Shaping an antibody against a Pseudomonas DUF7716 protein

A loop lysine stands out on this Pseudomonas DUF7716 domain-containing protein, meeting several heavy-chain residues of the starting antibody Fv. Beside it lie a helix and a loop carrying phenylalanine and glutamate. All structures and binding effects here are computed, not measured, and may be mistaken.

Target: MLMSKINTKESTTIASVIEAVQSGSVNIDDLCVYAEEDVDDISLELICYLDEYPTVSGDIEVFSDFVVSNNLELVYYGQQFKDVVINVLSQKKSASLEEVLSALNYYLENDDFLEVN

Starting antibody: VH: EVQLLESGPELVRLGASVKVSCKASGYTFADDDFYWVKQSHGKSLEWIGYIILVYNFISYNQKFKGKATLTVDKSSSTAFMHLNSLTSEDSAVYYCARSSSTENGIILIDYWGQGTSVTVSS VL: DIVMTQAAPSVPVTPGESVSISCRSSKSLKLGNGRSLLYWFLQRPGQSPQLLIYRVSNRYSGVPDRFSGSGSGTAFTLRISKVEAEDVGVYYCMQLYLVPYTFGGGTKLDVK

Predicted complex (target, then binder):
């Protein structure tokens, strides 16, 4: 089953982003995951958006017009998101979305990779 | 009995292309991942990339992006690696290996092809 | 890229002796609550690599129990007790923690 393509600046879910990274249908390295609220943990149902990394102007991070206009919060750097997903794939051929999500949240809390079982 | 059979040795011209095949037999093909590894000088092993069949996902070592292209033909249970624009630095032995699935899903790189020698001549 | 270092390129050994082969990584390979993603392979002369040890200490099917692995984080050891003539070859460590996956430079076991 092919996963649907995820476009930047369009509403999606964490579940869909995980699936797209697993299938390689999105290259998230140069993107970040944004949400309408600052969360301690992400959920599979969390509505999110992919958009560019902020740039630095002087000492200030500058977010895109889309992020600012929609009052979005950065919840995950794309390179880290991809690193977590790929690390899970190097442990276990068929990890569930819940296992990947657990690893993503573990990484946010610990800056480290969760062993999935 | 599980086997990976690679295509035979290749002597190719500078600037040409080569396609190495890796035919799997003796097991159910569906859940395998295929790794490709380059060995220069008999000591150096370099991971080129892999294909995860379940997701149809391909990951490349950045060093080999643009040089190698990995594909799979599921109907023939064969993985392929295409090397383009060959130089003397591409002369090496190229291995395919499978990353099979255990009962717990643990990744193994447990079966290896016999290796394909590629020699690039000027 | 994670650099895998096997400091000894060659180790001479007499049959019946024990030997240890070291591998170090430039980054911790440890999963936060679990095992390190470190593998060991043997390449006998003229042959393909073959899996010996996965996830630090698990022997692959058919590997004799004289082979054992240990370590965690950044430092790993493959021990071969009572070395036999058939153990000759080059031993490689490999990390599966982050892409690109990388191998150590190999340690040749020279059985005299």
């Amino acid at each position: 089953m092919l996963m649907s393509k995820i476009n930047t600046k369009e509403s999606t879910t964490i579940a869909s982003v995980i699936e797209a990274v697993q299938s390689g249908s999105v290259n998230i390295d140069d993107l970040c995951v944004y949400a309408e609220e600052d969360v301690d943990d992400i959920s599979l149902e969390l509505i999110c958006y992919l958009d560019e990394y902020p740039t630095v102007s002087g000492d200030i991070e500058v977010f895109s017009d889309f992020v600012v206009s929609n009052n979005l919060e950065l919840v995950y750097y794309g390179q880290q998101f991809k690193d977590v997903v790929i690390n899970v794939l190097s442990q276990k051929k068929s990890a569930s979305l819940e296992e990947v999500l657990s690893a993503l949240n573990y990484y946010l809390e610990n800056d480290d990779f969760l062993e999935v079982n | 009995e599980v086997q990976l059979l690679e295509s035979g040795p290749e002597l190719v011209r500078l600037g040409a292309s080569v396609k190495v095949s890796c035919k799997a037999s003796g097991y159910t093909f569906a859940d395998d991942d295929f790794y490709w590894v380059k060995q220069s000088h008999g000591k150096s092993l370099e991971w080129i990339g892999y294909i995860i069949l379940v997701y149809n996902f391909i990951s490349y070592n950045q060093k080999f992006k643009g040089k190698a292209t990995l594909t799979v033909d599921k109907s023939s249970s064969t993985a392929f690696m295409h090397l383009n624009s060959l130089t003397s630095e591409d002369s090496a032995v190229y291995y395919c290996a499978r990353s099979s699935s255990t009962e717990n899903g643990i990744i193994l790189i447990d079966y290896w092809g016999q290796g394909t020698s590629v020699t690039v001549s000027s | 890229d994670i650099v895998m270092t096997q400091a000894a390129p060659s180790v001479p050994v007499t049959p019946g002796e024990s030997v240890s082969i070291s591998c170090r990584s430039s980054k911790s390979l440890k999963l936060g609550n679990g095992r390190s993603l470190l593998y060991w392979f043997l390449q006998r002369p003229g042959q393909s690599p073959q899996l010996l040890i996965y996830r630090v200490s698990n022997r692959y099917s058919g590997v004799p129990d004289r082979f054992s692995g240990s370590g965690s984080g950044t430092a790993f050891t493959l021990r071969i007790s009572k070395v036999e003539a058939e153990d000759v070859g080059v031993y490689y460590c490999m990390q599966l923690y982050l892409v690109p996956y990388t191998f150590g430079g190999g340690t040749k076991l020279d059985v005299k």

H: and L: mark the antibody's heavy and light chains, each numbered sequentially; target residues have no prefix. Each step is compared with the baseline, the best design so far.

1. What do H:G105→N and L:R35→S do together? The CDR-H3 glycine hydrogen-bonds to K93, backbone to backbone, while the CDR-L1 arginine's backbone bonds to E115. The result is a better predicted binder and becomes the baseline. Both bonds persist, serine adds a side-chain bond to E115, and H:Y55 reaches S94 and A95, though H:D31 and H:S101 lose contacts with K93. The added bonds may help, but neither substitution can take sole credit.

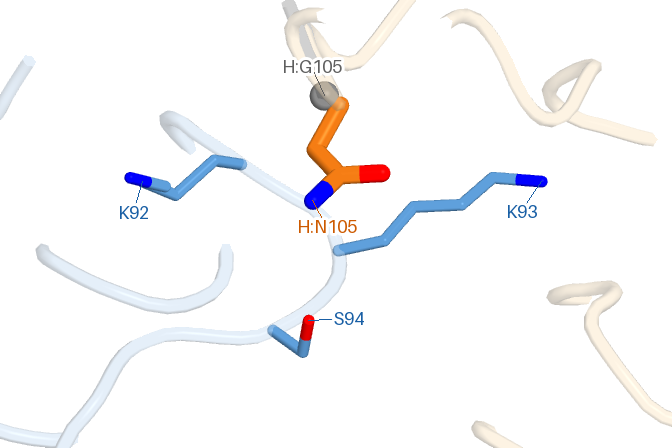
H:G105→N beside K92, K93 and S94, with the old side chain gray, the new one orange and the target blue. Here and below, any dashes link polar atoms that lie close in one sampled model; a bond that most other predictions lack is treated as absent in the text.

2. How does L:S35→H fare? Serine bonds to E115 through both backbone and side chain. Predicted binding is about the same, so serine stays. Histidine keeps those bonds and also leans against E115, suggesting that either polar side chain serves.

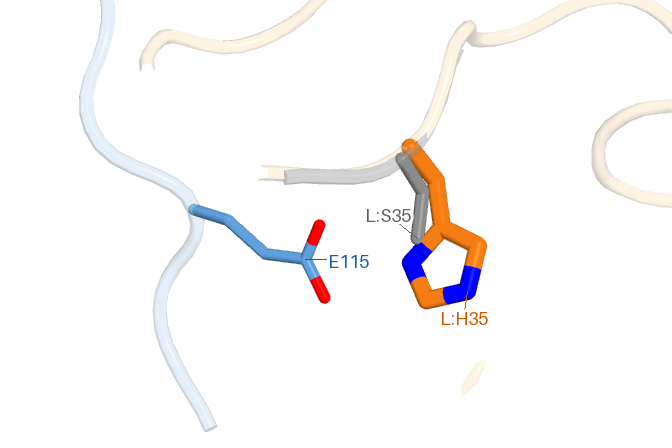
L:S35→H beside E115.

3. What follows from L:N33→G with L:Y101→F? The CDR-L1 asparagine only grazes Y106, and the CDR-L3 tyrosine rests on S90. This pair gives a better predicted binder and is carried forward. The backbones of L:G33 and L:G34 now bond to E115, and phenylalanine settles on hydrophobic I86. H:F57 gains V21, though H:D32 loses a salt bridge to K93. Glycine's flexibility may let the loop wrap around the glutamate, but the two effects are not separated.

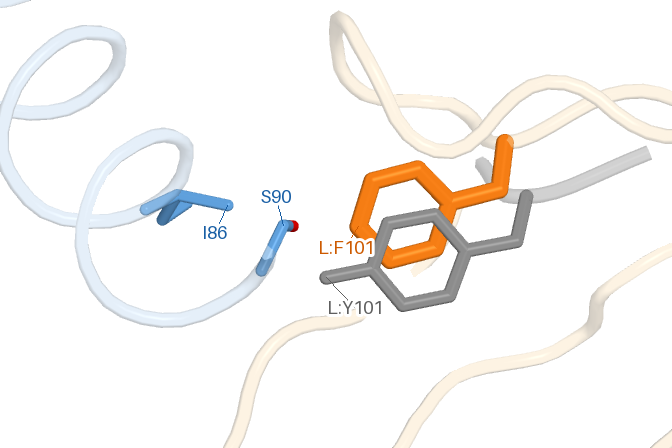
L:Y101→F beside I86 and S90.

4. What happens with L:L37→K? This CDR-L1 leucine sits against Q91. The variant is a far poorer predicted binder and is dropped. No reliable bound arrangement emerges, so there are no contacts to interpret. Possibly a long, charged side chain cannot fit where the compact leucine does.

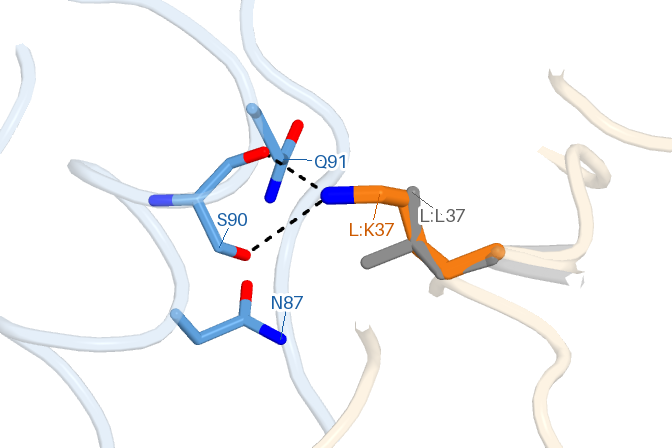
L:L37→K with N87, S90 and Q91.

5. What does L:Y97→F change? In CDR-L3, the tyrosine lies against F113, bonds to D112 and uses its backbone to bond to N87. The design is neither a better nor a poorer predicted binder, and tyrosine remains. Removing the hydroxyl costs the D112 bond, while the other contacts survive and H:D32 regains its salt bridge. The hydroxyl appears dispensable.

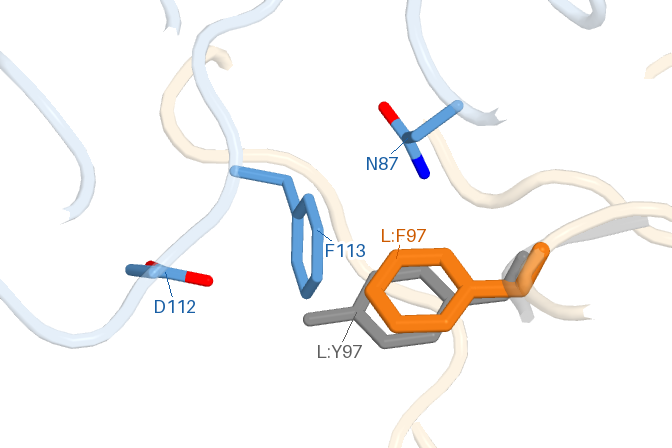
L:Y97→F among N87, D112 and F113.

6. Where do H:Y55→F and L:G33→N lead? The CDR-H2 tyrosine touches Q22, L89 and S94 and bonds to the A95 backbone; the glycine bonds to E115. Together they make a poorer predicted binder, and neither is kept. The A95 bond disappears, L:N33 and L:G34 make no backbone bonds to E115, and L:F101 slips from I86 to S90. Either substitution could be responsible, though the loop change notably undoes gains from step 3.

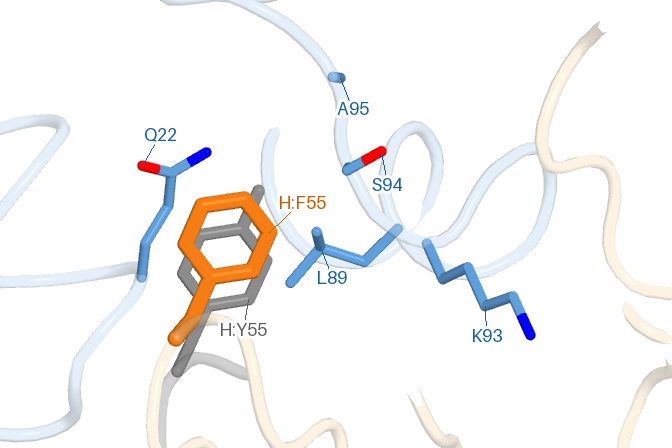
H:Y55→F with Q22, L89, K93, S94 and A95.

7. How about L:V99→A? This CDR-L3 valine presses on I86 in the target helix. Alanine yields a better predicted binder, which becomes the baseline. It still touches I86, so the contacts do not explain the gain. A smaller side chain may simply sit more comfortably against the helix.

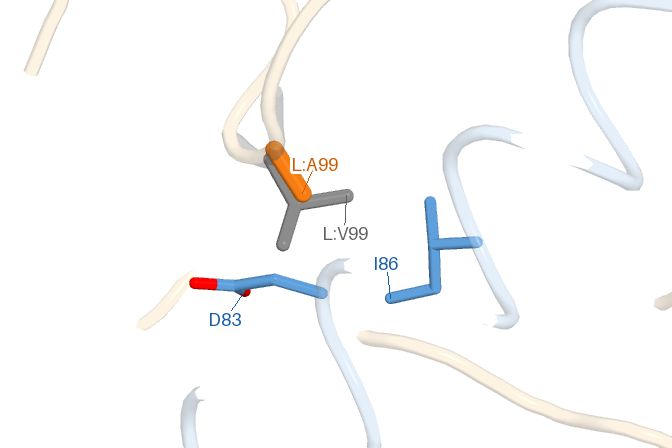
L:V99→A near D83 and I86.

8. What comes of combining L:L37→F and L:Y97→F? Leucine contacts Q91, while tyrosine engages N87, D112 and F113. The combination is a far poorer predicted binder and is set aside. L:F37 touches S90 as well as Q91, but the D112 bond and the L:S35 backbone bond to E115 vanish. Since L:Y97→F alone was neutral earlier, suspicion falls on L:F37, whose bulk may disturb CDR-L1.

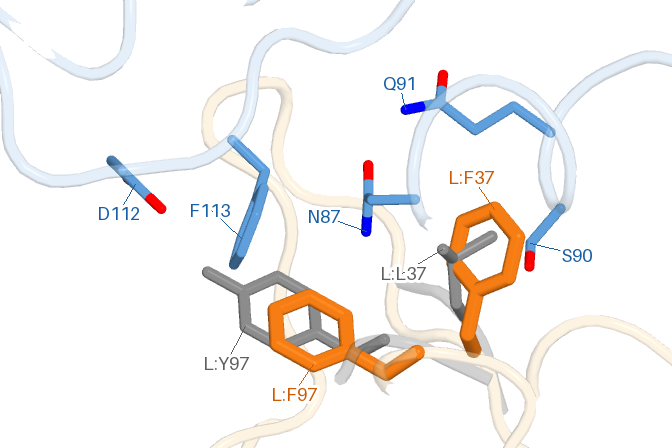
L:L37→F and L:Y97→F with N87, S90, Q91, D112 and F113.

9. What is the effect of H:I52→V plus H:Y55→G? Both CDR-H2 residues touch L89, and the tyrosine also reaches Q22, S94 and A95. Predicted binding hardly changes, and the baseline stands. Valine holds on to L89, glycine merely brushes Q22 and S23, and H:F57 picks up L89, perhaps compensating. That the whole tyrosine can go points toward L:G33→N as the problem in step 6.

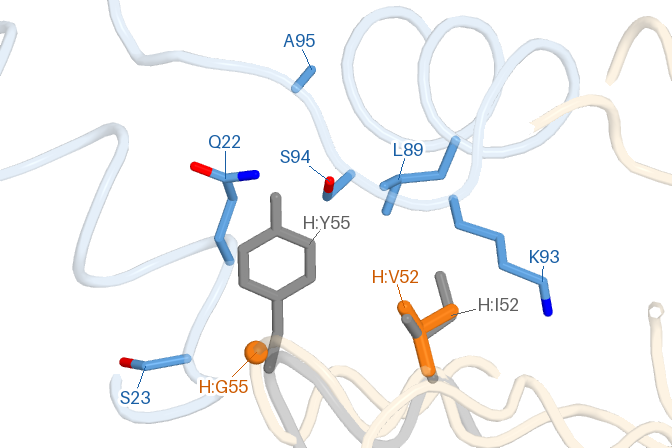
H:I52→V and H:Y55→G with Q22, S23, L89, K93, S94 and A95.

10. How do L:G33→K and L:Y97→L play out? Glycine's backbone bonds to E115, and tyrosine contacts N87, D112 and F113. A far poorer predicted binder results, so both are discarded. Lysine finds no lasting partner despite the nearby glutamate, and L:G34 loses its E115 bond. Leucine retains N87 and F113 but not D112. The pattern again suggests a need for glycine at L:33, although losing the aromatic ring may also matter.

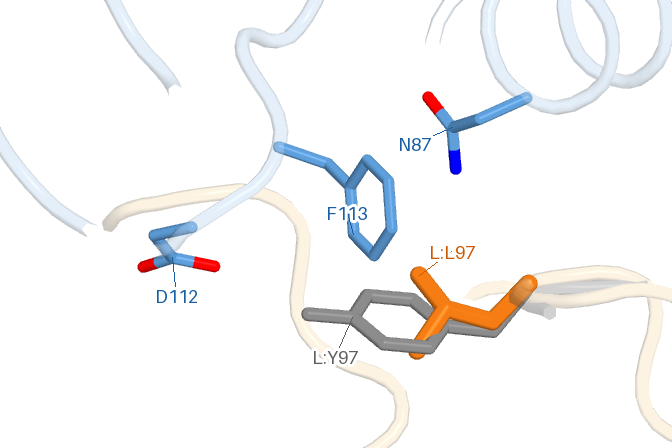
L:Y97→L among N87, D112 and F113.

11. What does H:I52→V do alone? Isoleucine makes a hydrophobic contact with L89. The variant is a comparable predicted binder and is not adopted. Valine keeps that contact and H:F57 joins in, as in step 9, so either branched side chain seems adequate.

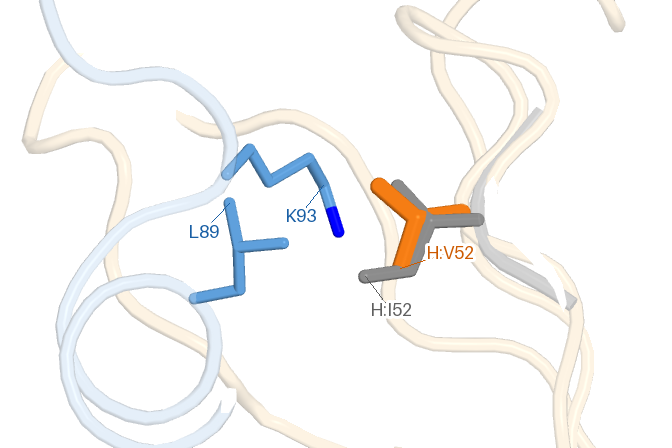
H:I52→V near L89 and K93.

12. And H:F57→T? This CDR-H2 ring spans V21, Q22, K82 and I86. With threonine, the design is a poorer predicted binder, so phenylalanine stays. Threonine touches Q22 and bonds to its backbone but leaves the rest of the patch, and L:G33 loses its E115 bond. A new hydrogen bond apparently cannot replace broad nonpolar coverage.

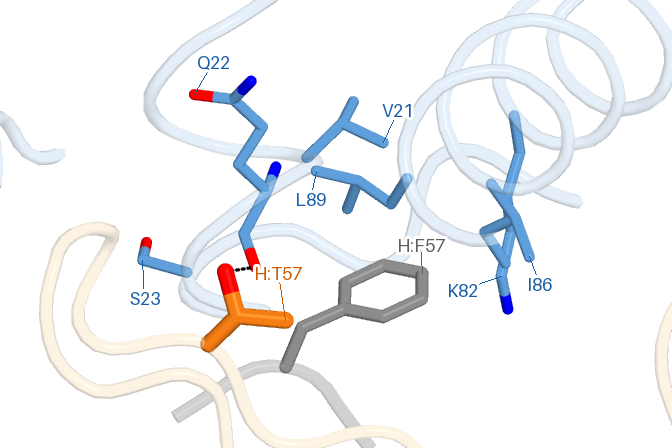
H:F57→T with V21, Q22, S23, K82, I86 and L89.

13. What do H:D33→E and L:L96→D bring? The CDR-H1 aspartate now scarcely reaches K93, and the CDR-L3 leucine's backbone bonds to S90. The pair leaves predicted binding roughly level and is not retained. Glutamate touches K93 without a salt bridge, and aspartate keeps the S90 bond while adding packing. Meanwhile H:N105 loses K92 and L:R55 loses its bond to Q91, so gains and losses may cancel.

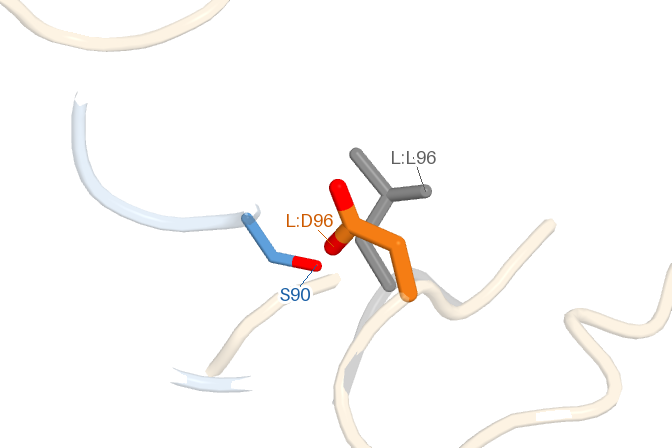
L:L96→D beside S90.

14. How does H:S101→N compare? The CDR-H3 serine rests against K93. Asparagine makes an equally good predicted binder, leaving the baseline unchanged. It trades packing for a hydrogen bond to the lysine, which may do little more than replace a bond to water.

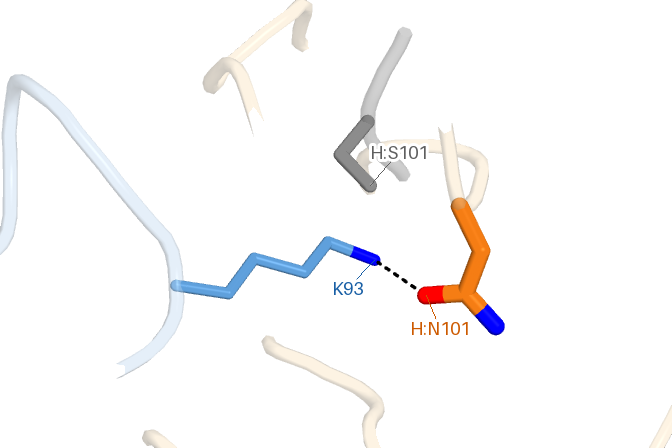
H:S101→N beside K93.

15. What about H:D31→Y? This CDR-H1 aspartate has only marginal contact with K93. Predicted binding stays much as it was, and aspartate is kept. Tyrosine bonds to K93 through its backbone, suggesting that the side chain matters little here.

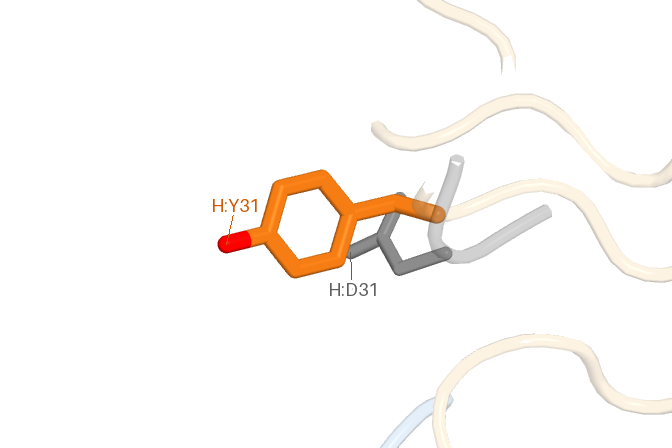
H:D31→Y, with no target residue close enough to be drawn.

The best design comes from step 7 and carries H:G105→N, L:N33→G, L:R35→S, L:V99→A and L:Y101→F. It is a far better predicted binder than the start, with a confidently modelled interface.

Final antibody: VH: EVQLLESGPELVRLGASVKVSCKASGYTFADDDFYWVKQSHGKSLEWIGYIILVYNFISYNQKFKGKATLTVDKSSSTAFMHLNSLTSEDSAVYYCARSSSTENNIILIDYWGQGTSVTVSS VL: DIVMTQAAPSVPVTPGESVSISCRSSKSLKLGGGSSLLYWFLQRPGQSPQLLIYRVSNRYSGVPDRFSGSGSGTAFTLRISKVEAEDVGVYYCMQLYLAPFTFGGGTKLDVK

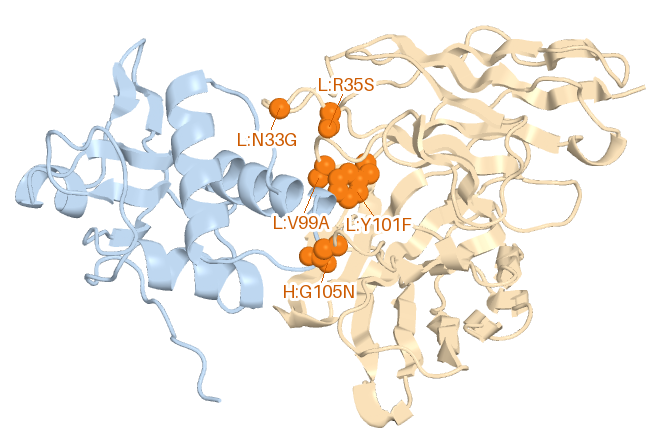
The final complex, target pale blue and antibody pale orange, with side chains that differ from the start as orange spheres.

The predictions favor a binder that holds K93 with CDR-H3, largely through backbone bonds, and cups E115 with CDR-L1, using glycine at L:33 and serine or histidine at L:35. Along the helix, they favor leucine at L:37 against Q91, alanine at L:99 by I86, and phenylalanine at H:57 across V21, Q22, K82 and I86. L:F101 also meets I86, though its benefit is not isolated. Either tyrosine or phenylalanine at L:97 suits F113, and isoleucine or valine at H:52 suits L89.

They disfavor lysine and probably phenylalanine at L:37, threonine at H:57, and probably larger residues at L:33. Further contacts to K93 from H:31, H:33 or H:101 bring no clear predicted gain.